Redesigning a helical minibinder against glycine cleavage system H protein

The surface that the binder covered on glycine cleavage system H protein was built largely from short strands and loops. A valine and a phenylalanine formed an exposed nonpolar patch, with several glutamates nearby and a histidine and a tyrosine at its edge. The binder, a 64-residue miniprotein, laid two helices across this surface. All structures and binding effects described here came from computation, not measurement.

Target sequence: MSLPESFSYSEDHEWIDAIADSAAGATVKVGITSVATDRLGEVVFAELPQVGDSVEAGETCGEVESTKSVSDLYSPVTGTVTAVNDAVHDDYSIINNDPFGDGWLFEVEVESVGKLLTADEYAEANGV

Starting binder sequence: MSRAEFVRKMRLNTDWFEKNLRKLEESRDEEEREYALLLLAIAVRRLGELVERYREEQRRAGNQ

Folding the sequences together gives this model.
């Protein structure tokens, strides 16, 4: 599975669709990586933040549950949630099937970023 | 967690519970019904954990 090179990645297996240095002041999508979905297995439920919520980099903002396990969602950025992907609630399997595209979880108007890795750094850290 | 957040999370989980209960009731496929039962079991666990977490937070706040 290839990692989008234009995305940035947290150690908690979450991505934003922007280069970290240019993310502040922008609106980005947030999702989980294929490393996370491979470890989780079949996703059956998710608790996502809501439009208007504040999220803080490195802190929990939701939860993803698979048939095998539960994983906390940690926000990769600090900011305000501007959209939630309602299609996820119609069919949670899009998170497994297209984690970097249609499986995005929510959008944030970014105030600041947390510790983020490039695609190459994330791939090396996770042996992919 | 605030009372409003707790109620919102409960509604999300009970809506999901009801979708799966309806699937169990309406599906004519044995494998779909067995899968719906699995998801119902998960939903019940999630609901119970959420209520207990909120109760514990309220007890700790009341001890202050």
């Amino acid at each position: 599975m290839s990692l989008p090179e234009s995305f940035s990645y947290s150690e908690d297996h979450e991505w934003i669709d922007a280069i970290a240095d240019s993310a502040a002041g922008a609106t980005v999508k947030v999702g989980i990586t294929s490393v996370a979905t491979d470890r989780l297995g079949e996703v059956v439920f998710a608790e996502l933040p809501q439009v208007g919520d504040s999220v803080e980099a490195g802190e929990t903002c939701g939860e993803v549950e698979s048939t095998k396990s539960v994983s906390d969602l940690y926000s990769p950025v600090t900011g305000t949630v501007t959209a939630v992907n309602d299609a996820v609630h119609d069919d949670y399997s899009i998170i497994n099937n297209d984690p970097f595209g249609d499986g995005w979880l929510f959008e944030v108007e970014v105030e600041s970023v947390g510790k983020l890795l490039t695609a190459d750094e994330y791939a090396e850290a996770n042996g992919v | 967690m605030s009372r409003a957040e707790f109620v919102r999370k409960m509604r999300l989980n009970t809506d999901w519970f009801e979708k799966n209960l309806r699937k169990l009731e309406e599906s004519r496929d044995e494998e779909e019904r067995e899968y719906a039962l699995l998801l119902l079991a998960i939903a019940v666990r999630r609901l119970g954990e959420l209520v207990e977490r909120y109760r514990e937070e309220q007890r700790r706040a009341g001890n202050q």

Each variant was made from the best design so far and compared with it. Mutations always refer to the binder.

The first variant carried Leu12Pro, in the first helix, where leucine had packed against the target's Phe45 and His89. Our calculations indicated that the mutation disfavored complex formation. Proline only grazed Phe45, and contacts shifted around the binder's Trp16 and Ile42. In this setting, the shorter side chain probably covered the target less well, and the mutation was discarded.

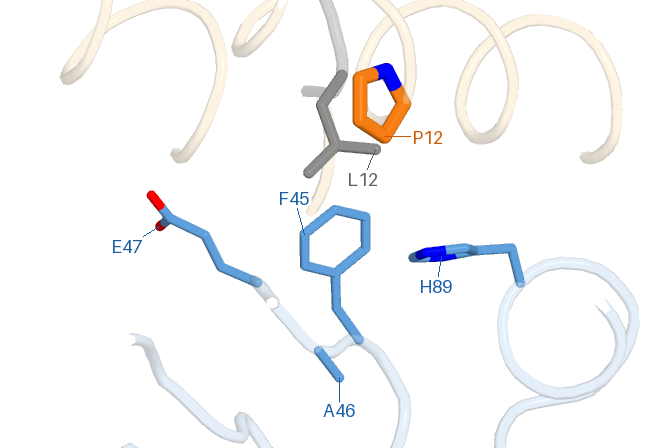
Leu12Pro near target Phe45 and His89, with the old side chain in gray, the new one in orange and target residues in blue. In every panel, a dashed line is a polar contact in that particular model; the description keeps to bonds found in a majority of the models.

The next variant combined Arg8Tyr/Leu12Ile/Trp16Asn/Leu38Pro. Arg8 had hydrogen-bonded to target Gln50, Leu12 and Trp16 had shared target Phe45, Trp16 had also engaged target Val44, and Leu38 had brushed target Thr67. Benchmarked against the starting design, this variant ranked far lower for predicted binding. No reliable binding arrangement emerged. Losing a large aromatic ring or placing proline within the second helix could have been responsible, but the effects could not be separated.

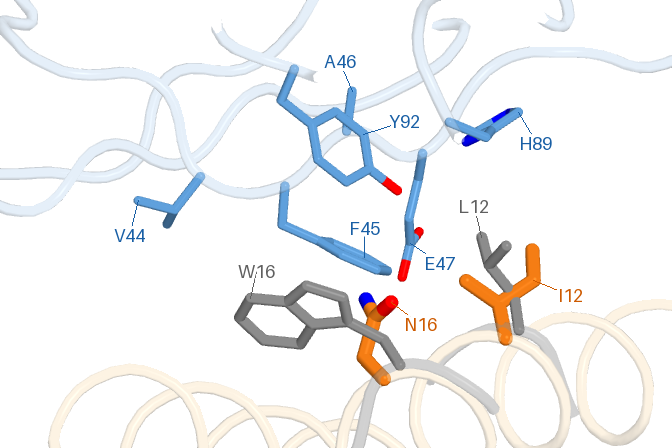
Leu12Ile and Trp16Asn, superimposed on the earlier design's pose, near target Val44, Phe45, His89 and Tyr92.

Leu39Ile altered a second-helix residue that rested on the target's Val44. Given this mutation, the variant was expected to fall short of the starting design in binding. Isoleucine still touched Val44, so the contacts offered no clear explanation. Its branch close to the backbone may have suited the helix less well.

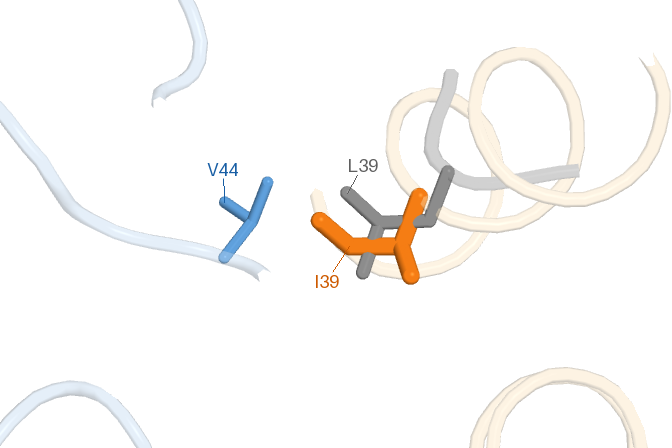
Leu39Ile beside target Val44.

Leu12Tyr placed an aromatic ring where leucine had met target Phe45 and His89. The calculations indicated that it disfavored binding. Tyrosine kept both contacts and hydrogen-bonded to the target's His89, Tyr92 and Ala46 backbone, while binder Lys19 reached target Asp90. However, binder Ile42 lost target Glu65. The bulkier ring may have shifted the binder's seating, a reminder that added hydrogen bonds need not improve a design.

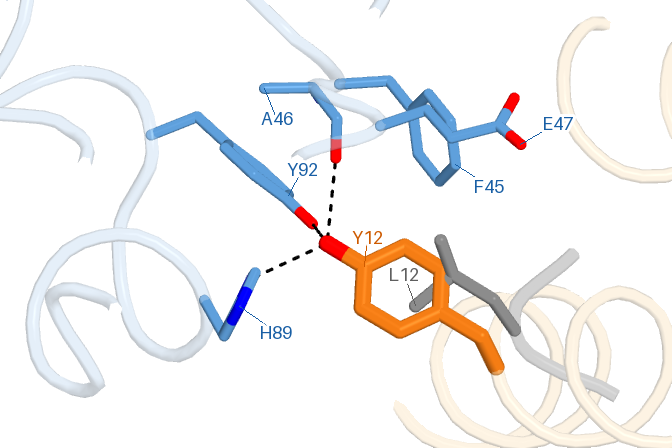
Leu12Tyr among target Phe45, Ala46, His89 and Tyr92.

Arg46Tyr replaced a second-helix arginine that lay on target Phe45 and formed salt bridges with target Glu47, Glu63 and Glu65. Against the starting design, the variant ranked far lower for predicted binding. The model could not place it confidently on the target, plausibly because a neutral ring could not compensate the clustered negative charges.

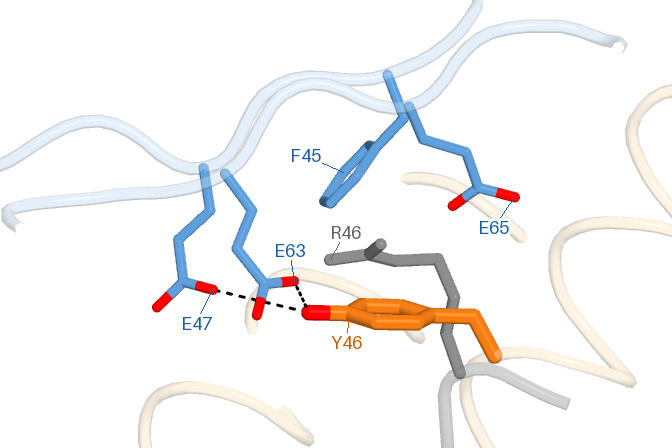
Arg46Tyr beside target Phe45, Glu47, Glu63 and Glu65.

Glu5Lys reversed the charge of a first-helix residue that had no stable contact with the target. This variant was expected to surpass the starting design in binding, and it became the best design so far. Lys5 made no lasting contact either, but binder Arg8 gained a salt bridge with target Asp53. The charge reversal probably eased the approach to an acidic surface.

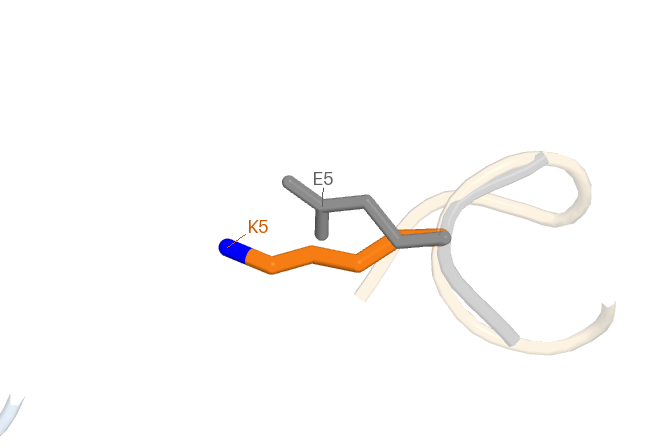
Glu5Lys, with no target residue close enough to be drawn.

Arg8Tyr/Leu12Pro/Asn13Val/Trp16Phe then remodeled the first helix. Arg8 had engaged target Gln50 and Asp53, Leu12 and Asn13 had each contacted target Phe45 and Glu47, and Trp16 had covered target Val44 and Phe45. Our calculations indicated that the set favored complex formation, so all four mutations were carried forward. Tyr8 packed on Gln50, Pro12 on Phe45 and His89, Val13 on Phe45, and Phe16 on Val44, Phe45 and Tyr92. Binder Lys5 took over the salt bridge to Asp53.

A more nonpolar face around target Phe45 may have helped, although no single mutation could be credited. Leu12Pro had been unfavorable alone, which suggested that its effect depended on its neighbors or was outweighed by theirs.

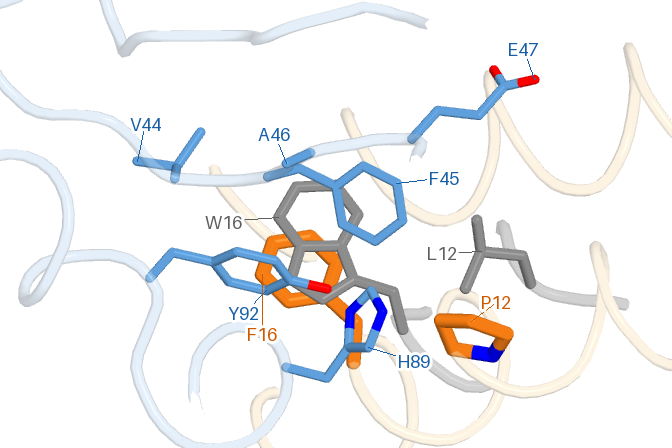
Trp16Phe and Leu12Pro near target Val44, Phe45, His89 and Tyr92.

Tyr8Val shortened a side chain that lay against target Gln50. Benchmarked against the best design so far, the variant ranked about equally for predicted binding. Valine still packed on Gln50, suggesting that this contact did not require a ring. Tyr8 was retained.

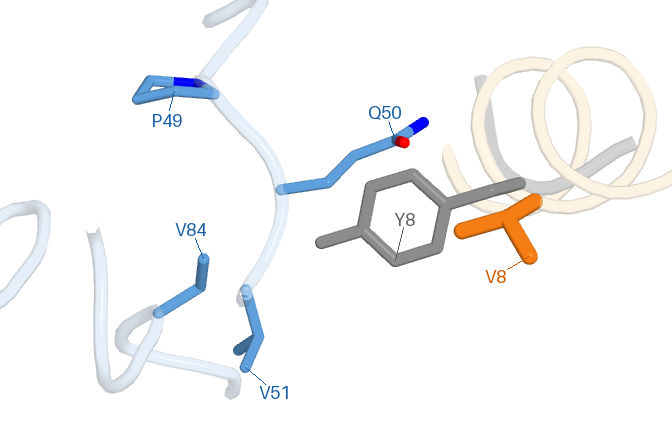
Tyr8Val near target Pro49 and Gln50.

Tyr8Pro/Phe16Tyr/Ile42Gln/Arg46Met involved both helices. On the target, Tyr8 had touched Gln50, Phe16 the nonpolar patch, Ile42 Glu65, and Arg46 Phe45 and the glutamate cluster. Given these mutations, the variant was expected to fall far short of the best design so far. It had no dependable modeled pose. Loss of the Arg46 charge was a likely contributor, in line with Arg46Tyr, but the other changes could also have mattered.

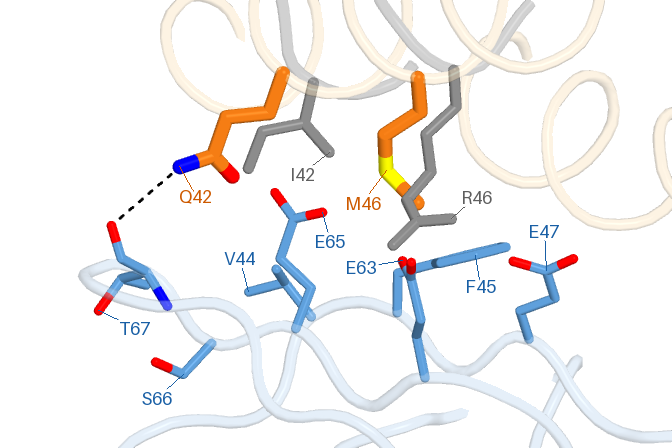
Arg46Met and Ile42Gln near target Phe45, Glu47, Glu63 and Glu65.

Lys9Leu replaced a first-helix lysine that formed a salt bridge with target Glu47. The calculations indicated that the mutation favored binding, and the variant became the best design so far. Leucine packed against Glu47, while binder Lys5 and Tyr8 gained packing on target Gln50 and Pro49, respectively. With binder Arg46 already pairing with Glu47, a snugger fit along this loop may have been worth more than a second charge. Leucine also tends to stabilize helices.

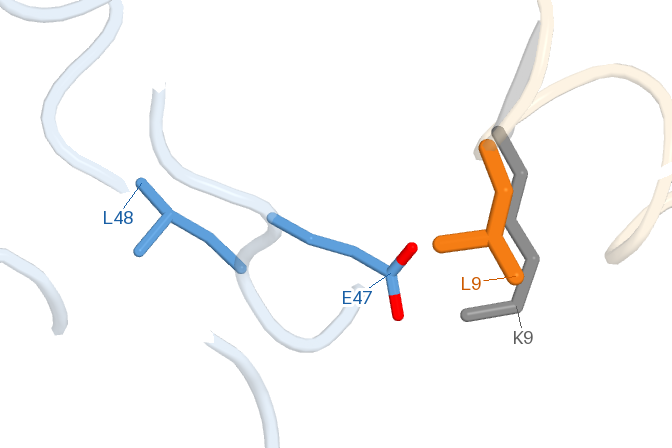
Lys9Leu beside target Glu47 and Leu48.

In Pro12Asn/Tyr35Lys/Ala41Glu/Val44Ile, Pro12 had packed on target Phe45 and His89, and Tyr35 had hydrogen-bonded to target Glu42. The binder's own Ala41 and Val44 had no persistent target contacts. The variant ranked about level with the best design so far for predicted binding and was not adopted. Asn12 only skimmed Phe45 and His89, Lys35 formed a salt bridge with Glu42, and the other two residues stayed out of the interface. The changes may each have been minor, or gains and losses may have canceled.

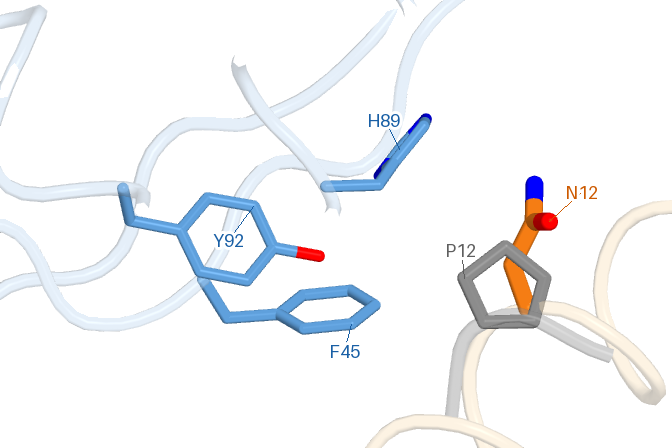
Pro12Asn near target Phe45, His89 and Tyr92.

Val13Leu enlarged a side chain resting on target Phe45. This variant was expected to roughly equal the best design so far in binding. Leucine made the same contact, so either aliphatic residue appeared adequate, and valine stayed.

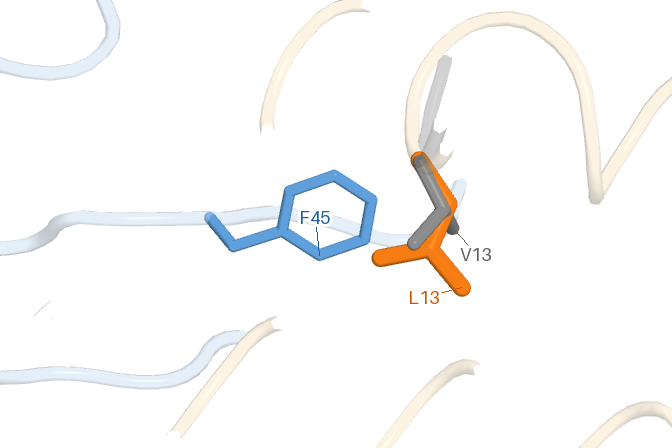
Val13Leu beside target Phe45.

Arg46Asn put a short amide in place of the arginine that spanned target Phe45, Glu47, Glu63 and Glu65. Our calculations indicated that it strongly disfavored complex formation. No convincing pose was found. Asparagine can form hydrogen bonds, but it presumably lacked both the reach and the charge that this site required.

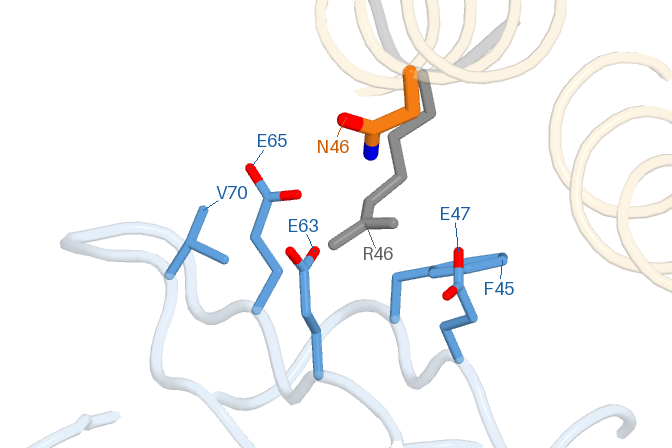
Arg46Asn, superimposed on the earlier design's pose, near target Phe45, Glu47, Glu63 and Glu65.

Lys5Asn/Tyr8Leu/Val13Leu/Arg46Leu came next. On the target, Lys5 had engaged Gln50 and Asp53, Tyr8 Pro49 and Gln50, Val13 Phe45, and Arg46 Phe45 and the glutamates. Benchmarked against the best design so far, the variant ranked far lower for predicted binding. Leu8 and Leu13 kept contact with Gln50 and Phe45, and Leu46 packed on Phe45 and Glu65, but the salt bridges from positions 5 and 46 disappeared. Binder Leu9, Pro12 and Ile42 also lost packing. Val13Leu had been neutral alone, so the lost charges were the likelier cause, though neither was isolated here.

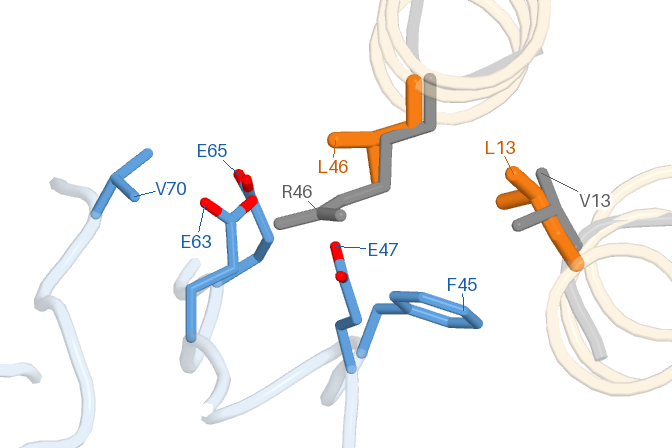
Arg46Leu and Val13Leu near target Phe45, Glu47, Glu63 and Glu65.

Lys5Arg exchanged one basic residue for another where lysine had packed on target Gln50 and paired with target Asp53. Given this mutation, the variant was expected to bind less well than the best design so far. Arginine preserved the salt bridge but lost the Gln50 packing, suggesting that side-chain shape mattered here as well as charge.

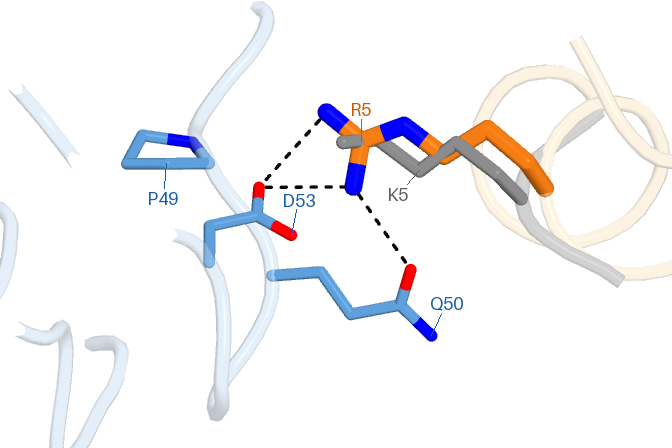
Lys5Arg near target Pro49, Gln50 and Asp53.

Phe16Val/Arg45His/Arg46Tyr/Leu50Tyr again changed both helices. On the target, Phe16 had covered Val44 and Phe45, Arg45 had paired with Glu65, Arg46 had held Phe45 and the glutamates, and Leu50 had grazed Glu47. The calculations indicated that the combination strongly disfavored binding. Tyr46 hydrogen-bonded to Glu63 and Glu65, and Tyr50 to Glu47, but Val16 scarcely reached Phe45 and His45 made no stable contact. Neutral hydrogen bonds apparently could not make up for the lost salt bridges and aromatic packing, consistent with the result for Arg46Tyr alone.

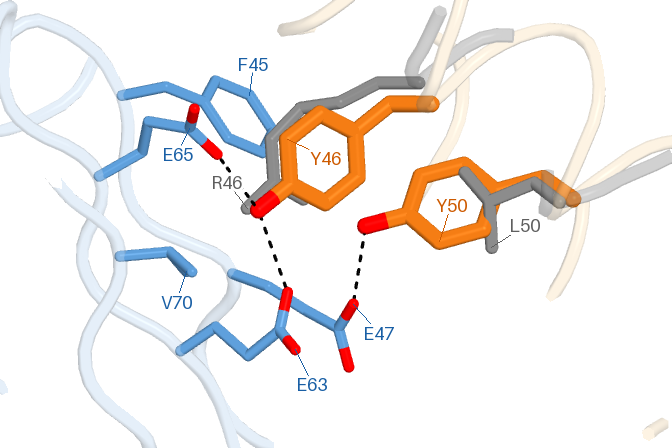
Arg46Tyr and Leu50Tyr near target Phe45, Glu47, Glu63 and Glu65.

The best design overall carried Glu5Lys/Arg8Tyr/Lys9Leu/Leu12Pro/Asn13Val/Trp16Phe, all in the first helix. Its predicted binding was far better than that of the starting design, and its interface was modeled with confidence.

Final binder sequence: MSRAKFVYLMRPVTDFFEKNLRKLEESRDEEEREYALLLLAIAVRRLGELVERYREEQRRAGNQ

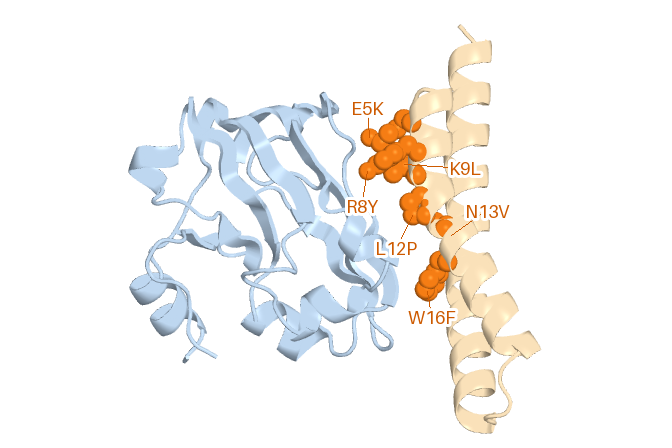
The final complex, with the target in pale blue, the binder in pale orange and side chains that differ from the start as orange spheres.

For this target, the predictions favored a binder that covered the nonpolar patch and placed positive charges against the acidic residues beside it. Binder Arg46 was the clearest requirement, lying on target Phe45 while pairing with Glu47, Glu63 and Glu65, and binder Arg45 and Arg53 added salt bridges to that cluster. Over target Val44 and Phe45, the favored arrangement was Pro12, Val13 and Phe16 as a group, supported by Leu39, with leucine equally acceptable at position 13. Along the target's stretch from Glu47 to Asp53, the predictions preferred leucine at binder position 9 and lysine at position 5, while position 8 accepted tyrosine or valine.

The calculations argued most strongly against removing Arg46, since every tested replacement came with a large predicted loss. They also disfavored isoleucine at position 39, arginine in place of Lys5, and tyrosine or proline introduced alone at position 12 of the starting design. Small side chains at position 16 appeared only in poorly ranked combinations, so an aromatic ring remained the safer choice there.